# Tuning a nanobody against polyhydroxyalkanoic acid synthase

An arginine on a helix, right beside a patch of leucine, methionine and phenylalanine, is the landmark of this site. The target is a sequence from a betaproteobacterial polyhydroxyalkanoic acid synthase, and the binder is a 118-residue nanobody. All structures and binding outcomes here are computed, not measured.

Target sequence: MSIQIRHSHNKSQEEARKLAEQVAEQMKNEFAMEYRWDGDVLNFQRPGVSGQLMLPPGEVVMDVKLGFLLSAMKPRIEGEVRKFLTQQFG

Starting nanobody: QVQLQESGGGLVQAGGSLRLSCAASGTLNSDAADGWYRQAPGKEREFVATISWDGNTGYADSVKGRFTISRDNAKNTVYLQMNSLKPEDTAVYYCAVLFIRRGFEKYWGQGTQVTVSS

The predicted pose of the binder on its target:
């Protein structure tokens, strides 16, 4: 089960990276998501959830993979991720 | 701090029906996903069905249209209605709960045996 979200922004790449890390910190604080940068890709995971955040020019793209048990919560999880992206990137 | 107790397993003829229950002791809330897994002898545990607090559901392809998961939030109980049972549904059925908030872990029941005779 996967979620893909594309969110447009008008930030520089430097600012986008800073904001992406702030999204990752929100996910860590709210959902116990550990994260690590691998080059320009931010990887995150916890039991039942994993994913990547990517920063193509003018966008933030998140791919989130859900384990089967959490698949029924997909709308809830997608809503929380979209909220974090909107809070940081506008 | 959630304990899960399955019930409702047993022996049934192919084509028959069973209803499994999973009663939770402890607090469940909207951050919990509940589900059923099963494990046949010599096989790995496989996903069967899941339900969110809001009533959204998910099923393994092998059981779609035959099994229905439901929940009674007032009783902290999840049900698995199994219809049109086949011998390949024979397994120990486990219920499970996973919370999405910090500090939560996955909880498992002890399992209940379902045996479908041909």
């Amino acid at each position: 089960m996967s979620i893909q979200i594309r969110h447009s922004h008008n930030k520089s790449q430097e600012e986008a990276r800073k904001l992406a890390e702030q999204v990752a910190e929100q996910m860590k604080n709210e959902f116990a998501m550990e994260y690590r940068w691998d080059g320009d890709v931010l990887n995150f995971q916890r039991p039942g959830v994993s994913g990547q955040l990517m920063l193509p020019p003018g966008e933030v793209v998140m791919d989130v993979k859900l384990g089967f048990l959490l698949s029924a919560m997909k709308p809830r999880i997608e809503g929380e991720v979209r909220k974090f992206l909107t809070q940081q990137f506008g | 701090q959630v304990q899960l107790q399955e019930s409702g397993g047993g022996l049934v003829q192919a084509g028959g029906s069973l209803r499994l229950s999973c009663a939770a002791s402890g607090t469940l809330n909207s951050d919990a996903a509940d589900g059923w897994y099963r494990q046949a002898p010599g096989k790995e545990r496989e996903f069967v069905a899941t339900i969110s607090w809001d009533g959204n559901t998910g099923y393994a392809d092998s059981v779609k249209g035959r099994f229905t998961i439901s929940r009674d939030n007032a009783k902290n109980t999840v049900y698995l209605q199994m219809n049109s049972l086949k011998p390949e549904d024979t397994a120990v059925y486990y219920c499970a709960v996973l919370f999405i908030r910090r500090g939560f872990e996955k909880y498992w029941g002890q399992g209940t045996q379902v045996t479908v005779s041909s």

Numbering runs sequentially along each chain, with no antibody scheme. The landmark is target R76, which initially forms a salt bridge with binder D31 and a hydrogen bond with the backbone of binder S30. Binder A33, F47, L98 and I100 cover the hydrophobic target residues F31, F68, L69, L70 and M73. CDR2 rests on target A72, and the CDR3 backbone hydrogen-bonds to target R46.

Each mutant is built on, and compared with, the best design so far, called the reference.

## 1. G58Y

G58Y is predicted to outperform the starting design. Glycine at this CDR2 position has no stable contact, whereas tyrosine lies against target M1, F68 and S71. Binder K106 also picks up target L69. The ring probably helps by burying surface that glycine leaves open, and the change is kept.

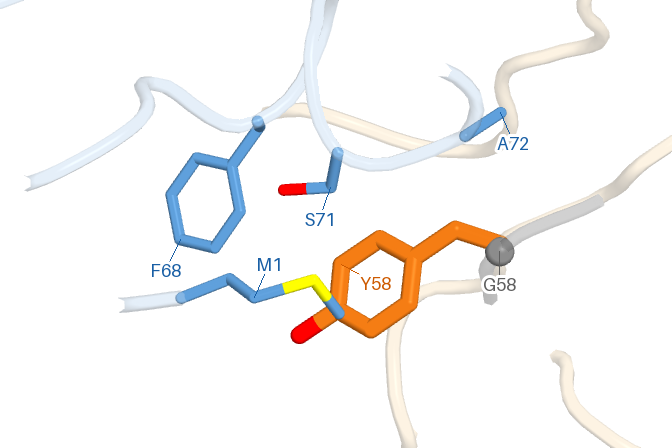
G58Y beside target M1, F68, S71 and A72, with the old side chain gray, the new one orange and target residues blue. Only one of the repeated predictions is pictured each time, with dashes for its possible hydrogen bonds; some don't hold up in repeat predictions, and the text doesn't count them.

## 2. I100E/R101E

Under I100E/R101E, predicted affinity falls sharply. In the reference CDR3, I100 contacts target F31, M73 and R76, while R101 forms salt bridges with target E30 and E80. The mutant cannot be placed reliably. Burying a charge and facing acids with another acid could both hurt, but their effects cannot be separated. The reference stays.

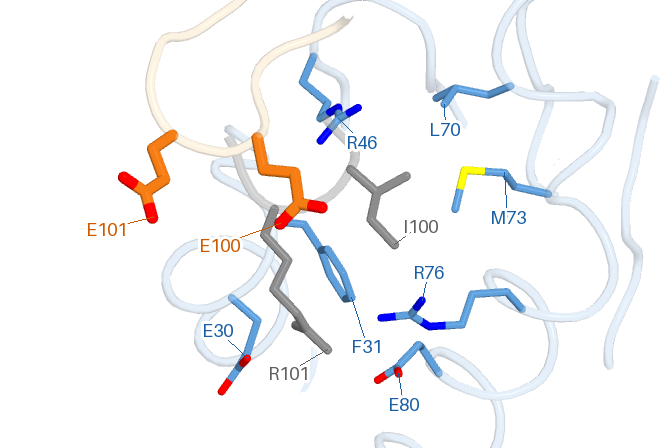
I100E/R101E laid onto the reference pose, near target E30, F31, M73, R76 and E80.

## 3. L98Y

According to the structural model, L98Y decreases binding. The tyrosine keeps this CDR3 position against target L69 and L70, and adds hydrogen bonds to target R46 and the P47 backbone. Those bonds may not repay the cost of fitting a larger, more polar group here. Leucine stays.

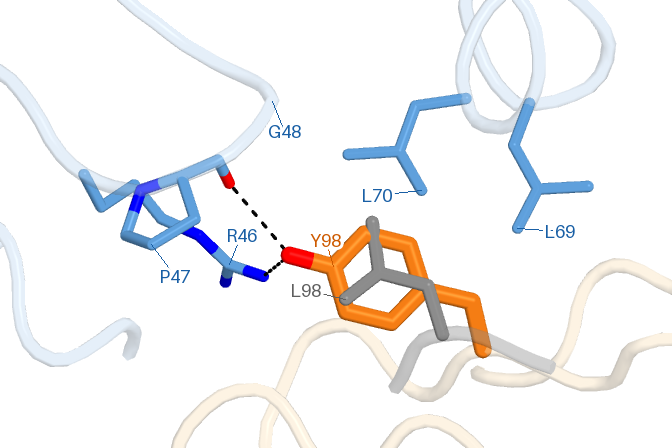
L98Y among target R46, P47, L69 and L70.

## 4. A32S

Against the reference, A32S wins on predicted affinity. This CDR1 residue only grazes target M73 in either form, so its own contacts do not explain the gain. Farther away, binder G103 gains a backbone hydrogen bond with target F31 and binder F104 meets target M33 and R46, while binder I100 loses its bond to R46. The benefit may be indirect, and S32 is carried forward.

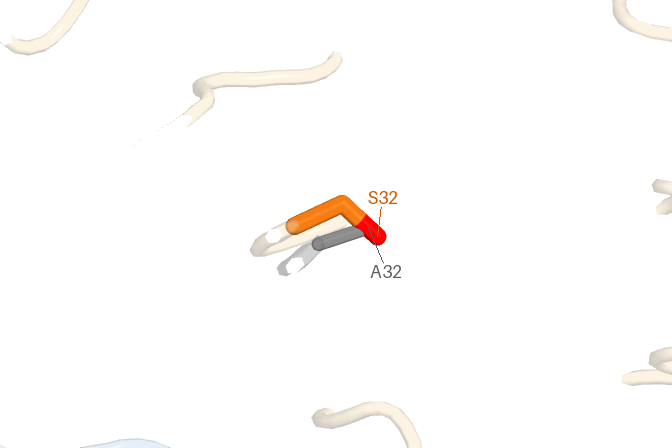
A32S, with no target residue near enough to draw.

## 5. N56S

With N56S, the predicted interface is much worse than the reference's. Asparagine in CDR2 rests against target A72, which the shorter serine hardly reaches. Binder Y58, G103 and F104 also lose contacts with target F68, F31 and M33, respectively, suggesting a disturbance beyond the loop. The change is dropped.

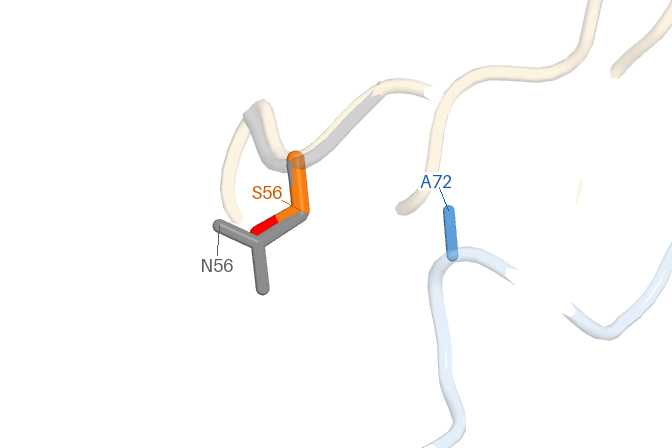
N56S next to target A72.

## 6. N56E

The N56E mutant's predicted affinity decreases steeply. Glutamate still reaches target A72, and binder F99 and I100 gain backbone bonds to target R46. However, binder G103 loses target F31, and binder F104 loses target M33 and V49. Since serine also fares poorly, asparagine's particular size and neutral amide may matter more than simply touching A72. N56 remains.

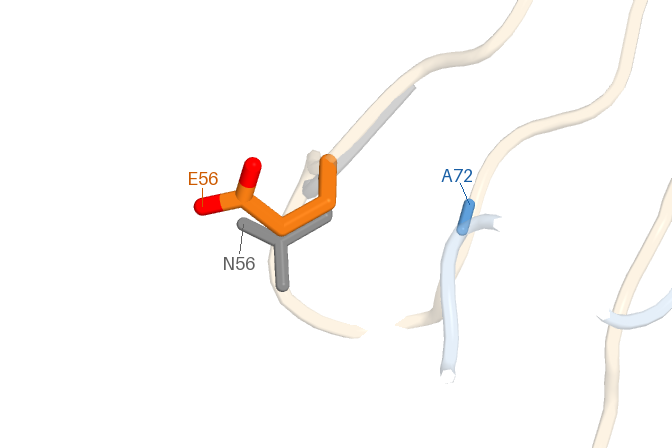
N56E next to target A72.

## 7. D54E/L98M

D54E/L98M is predicted to outperform the reference. Neither acid at CDR2 position 54 has a lasting contact, and methionine covers target L69 and L70 as leucine does. Binder G103 loses its bond to target F31. The contacts offer no clear explanation, and neither change can be credited alone. Both go forward.

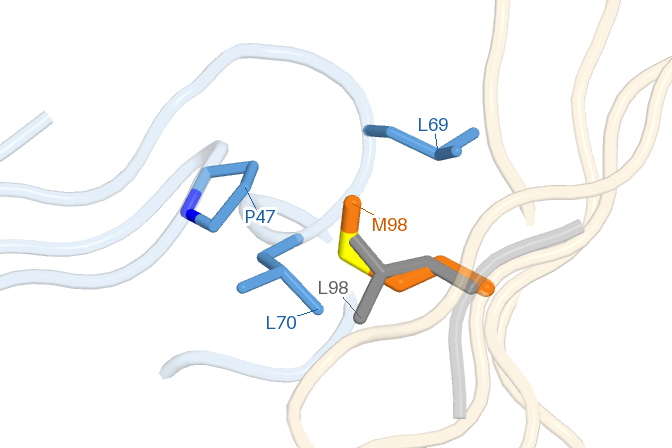
L98M beside target P47, L69 and L70.

## 8. I100Y

Under I100Y, modelled affinity moves downward. Tyrosine retains isoleucine's contacts with target F31 and M73 and adds target R76, which also gains a salt bridge with binder E54. Despite these additions, this spot seems to prefer a compact aliphatic side chain, so I100 stays.

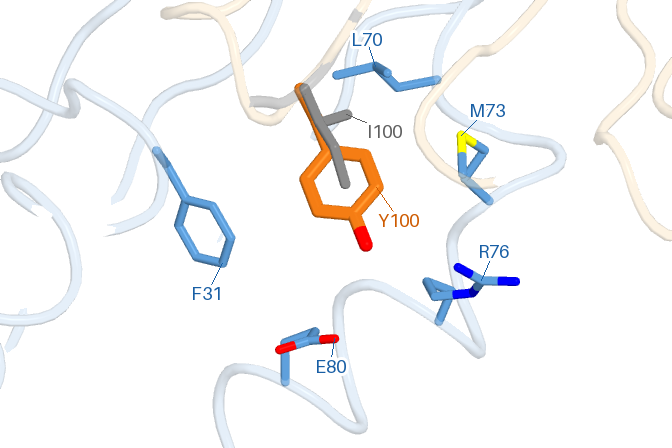
I100Y among target F31, L70, M73 and R76.

## 9. S30R

According to the model, S30R leaves binding about the same. The CDR1 backbone bond to target R76 survives, as it needs no particular side chain. The new arginine also lies against R76, where added packing may be offset by repulsion between like charges. The reference is unchanged.

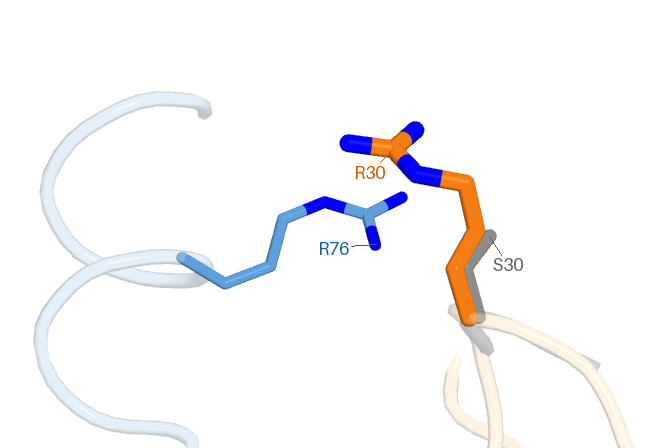
S30R alongside target R76.

## 10. G35W/Y58E/I100E

Against the reference, G35W/Y58E/I100E loses heavily on predicted affinity. No dependable pose emerges, so only the old contacts offer clues. Binder G35 in CDR1 just brushes target L69 and may lack room for tryptophan. The glutamates replace a ring lying on target M1, F68 and S71, and an isoleucine lying on target F31 and M73. Any of these could hurt, and none is kept.

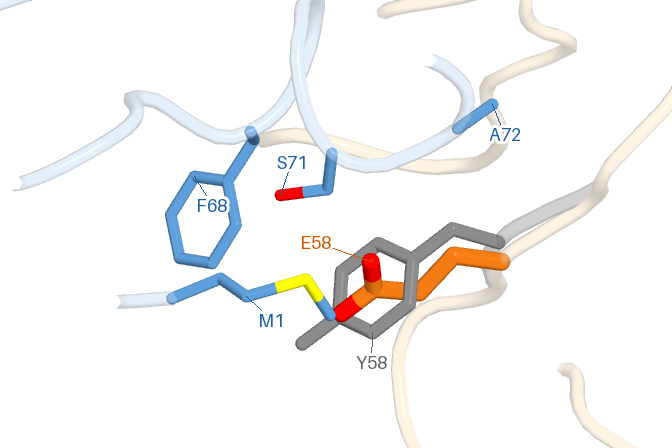
Y58E laid onto the reference pose, near target M1, F68 and S71.

## 11. S32F/S52L/E54Q

The computed interface for S32F/S52L/E54Q is far poorer than the reference's. Beforehand, binder S32 skims target M73, binder S52 in CDR2 sits against target A72, and binder E54 has no stable partner. Enlarging both serines could crowd the target helix, but the mutant's placement is too uncertain to tell. The set is discarded.

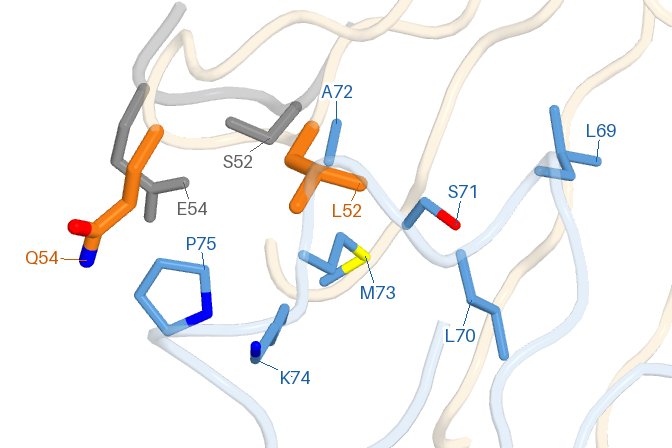
S52L and E54Q laid onto the reference pose, along target L69 through P75.

## 12. S52D/R101S/E105K

The S52D/R101S/E105K mutant's expected affinity decreases greatly. It has no trustworthy pose. Judging from the reference, S52D puts charge against target A72, and R101S removes the salt bridges to target E30 and E80. E105K reverses a CDR3 charge that has no steady target partner. The first two are plausible culprits, though neither is isolated. The reference holds.

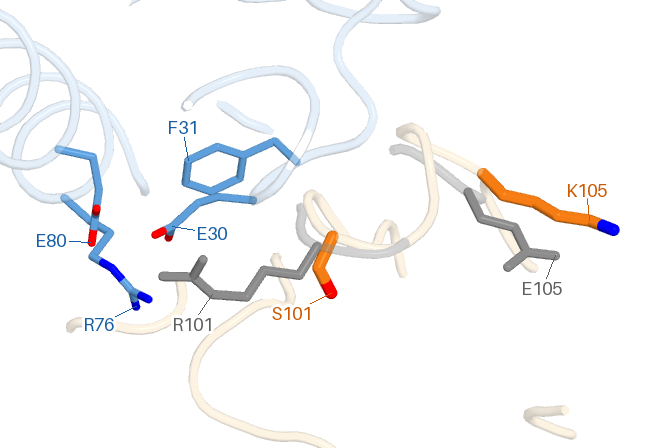
R101S and E105K laid onto the reference pose, with target E30, F31, R76 and E80.

## 13. S30N/S52V/F104L

S30N/S52V/F104L is predicted to underperform the reference. Binder N30 keeps the backbone bond to target R76, and binder V52 touches target M73 as well as A72. In CDR3, F104 spans target M33, R46, V49 and L70, whereas leucine reaches only R46. Binder R101 also loses target F31 and E80. These losses may outweigh gains that include new CDR3 backbone bonds to target R46. The changes are not kept.

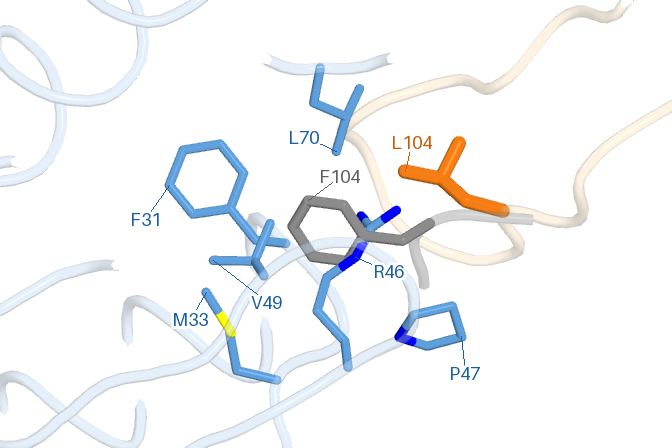
F104L among target M33, R46, V49 and L70.

## 14. N29D/S30R/M98G

Under N29D/S30R/M98G, predicted affinity moves upward. In CDR1, position 29 still has no stable contact, and R30 keeps the backbone bond to target R76. Binder G98 gives up most of the packing against target L69 and L70, and binder A33 and R101 lose target L69 and F31, respectively.

In exchange, binder E54 forms a salt bridge with target R76, binder N56 trades packing on target A72 for a hydrogen bond to its backbone, and the binder F99 backbone bonds to target R46. Glycine might let CDR3 settle differently, and D29 might balance R30's charge, but no single change can claim the gain. This becomes the reference.

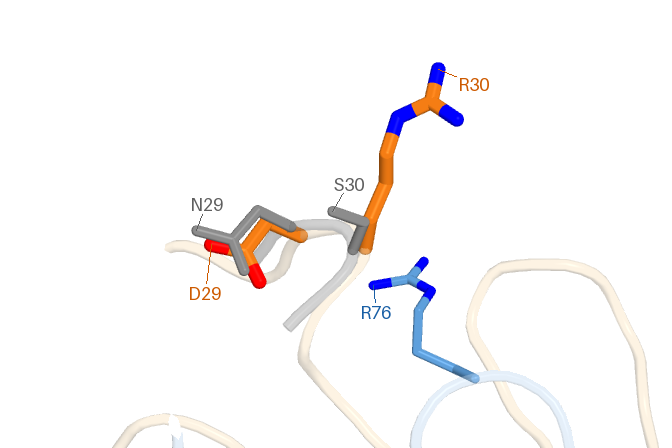
S30R and N29D near target R76.

## 15. T50I/N56Y/Y58D

According to the model, T50I/N56Y/Y58D greatly decreases binding. Binder I50 still touches target L69 and A72, but lacks the hydroxyl that bonds threonine to the L69 backbone. Binder Y56 loses the bond to target A72, and binder D58 loses target M1, F68 and S71. Stripping so much from CDR2 probably explains the drop, and the reference stays.

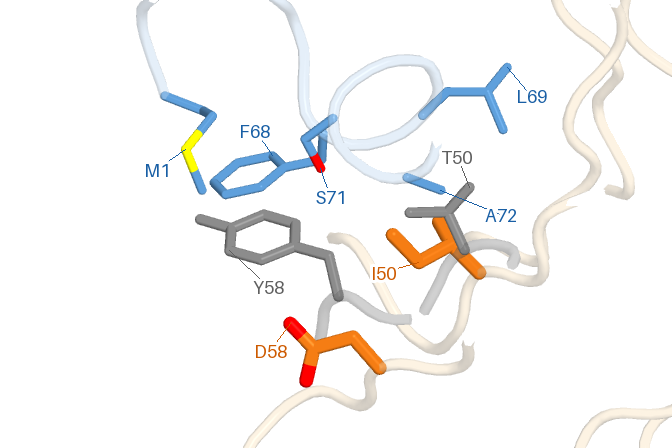
T50I and Y58D beside target M1, F68, L69, S71 and A72.

## 16. N56H/G98F/I100L

Against the reference, N56H/G98F/I100L loses by a wide margin on predicted affinity. Binder H56 touches target P75 instead of bonding to A72. Binder F98 covers target P47, L69 and L70, and binder L100 preserves isoleucine's contacts. Elsewhere, binder Y58 loses target F68, and binder R102 loses its bond to target R46. Earlier single changes cast suspicion on positions 56 and 98 without settling the blame. The set is dropped.

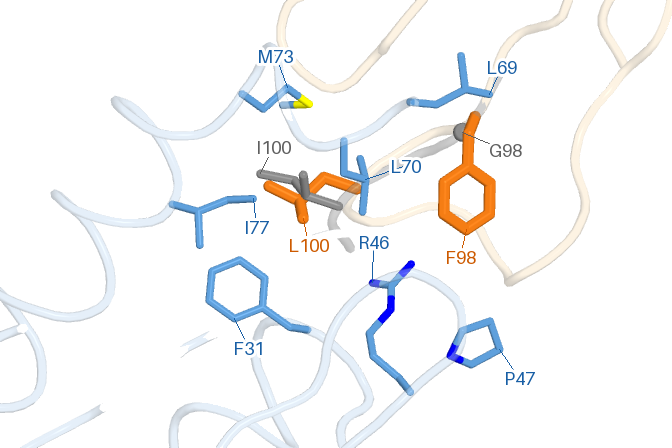
I100L and G98F among target F31, P47, L69, L70, M73 and I77.

## What this target wants from a binder

The best design is mutant 14, which carries N29D/S30R/A32S/D54E/G58Y/L98G relative to the start. It is predicted to bind far better, with a confidently modelled interface.

Final nanobody: QVQLQESGGGLVQAGGSLRLSCAASGTLDRDSADGWYRQAPGKEREFVATISWEGNTYYADSVKGRFTISRDNAKNTVYLQMNSLKPEDTAVYYCAVGFIRRGFEKYWGQGTQVTVSS

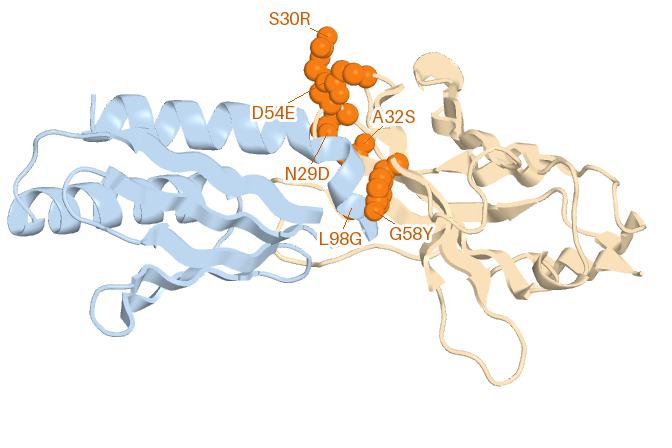
The final complex, with the target pale blue, the binder pale orange and side chains that differ from the start as orange spheres.

In CDR2, the predictions favor small polar residues along the target helix: T50 bonding to the target L69 backbone, and S52 and N56 at target A72. Beside them, binder Y58 and framework F47 supply aromatic cover for target F68. Target R76 pairs with the binder acids D31 and E54, and serine is preferred to alanine at binder position 32.

In CDR3, they favor aliphatic I100 against target F31, M73 and I77, positive R101 facing target E30 and E80, and a backbone able to bond to target R46.

They argue against replacing binder N56 or putting tyrosine at binder positions 98 and 100, even when that adds contacts. Acids at binder positions 58, 100 and 101, and larger residues at 52, also look unfavorable, although that evidence comes only from combined changes.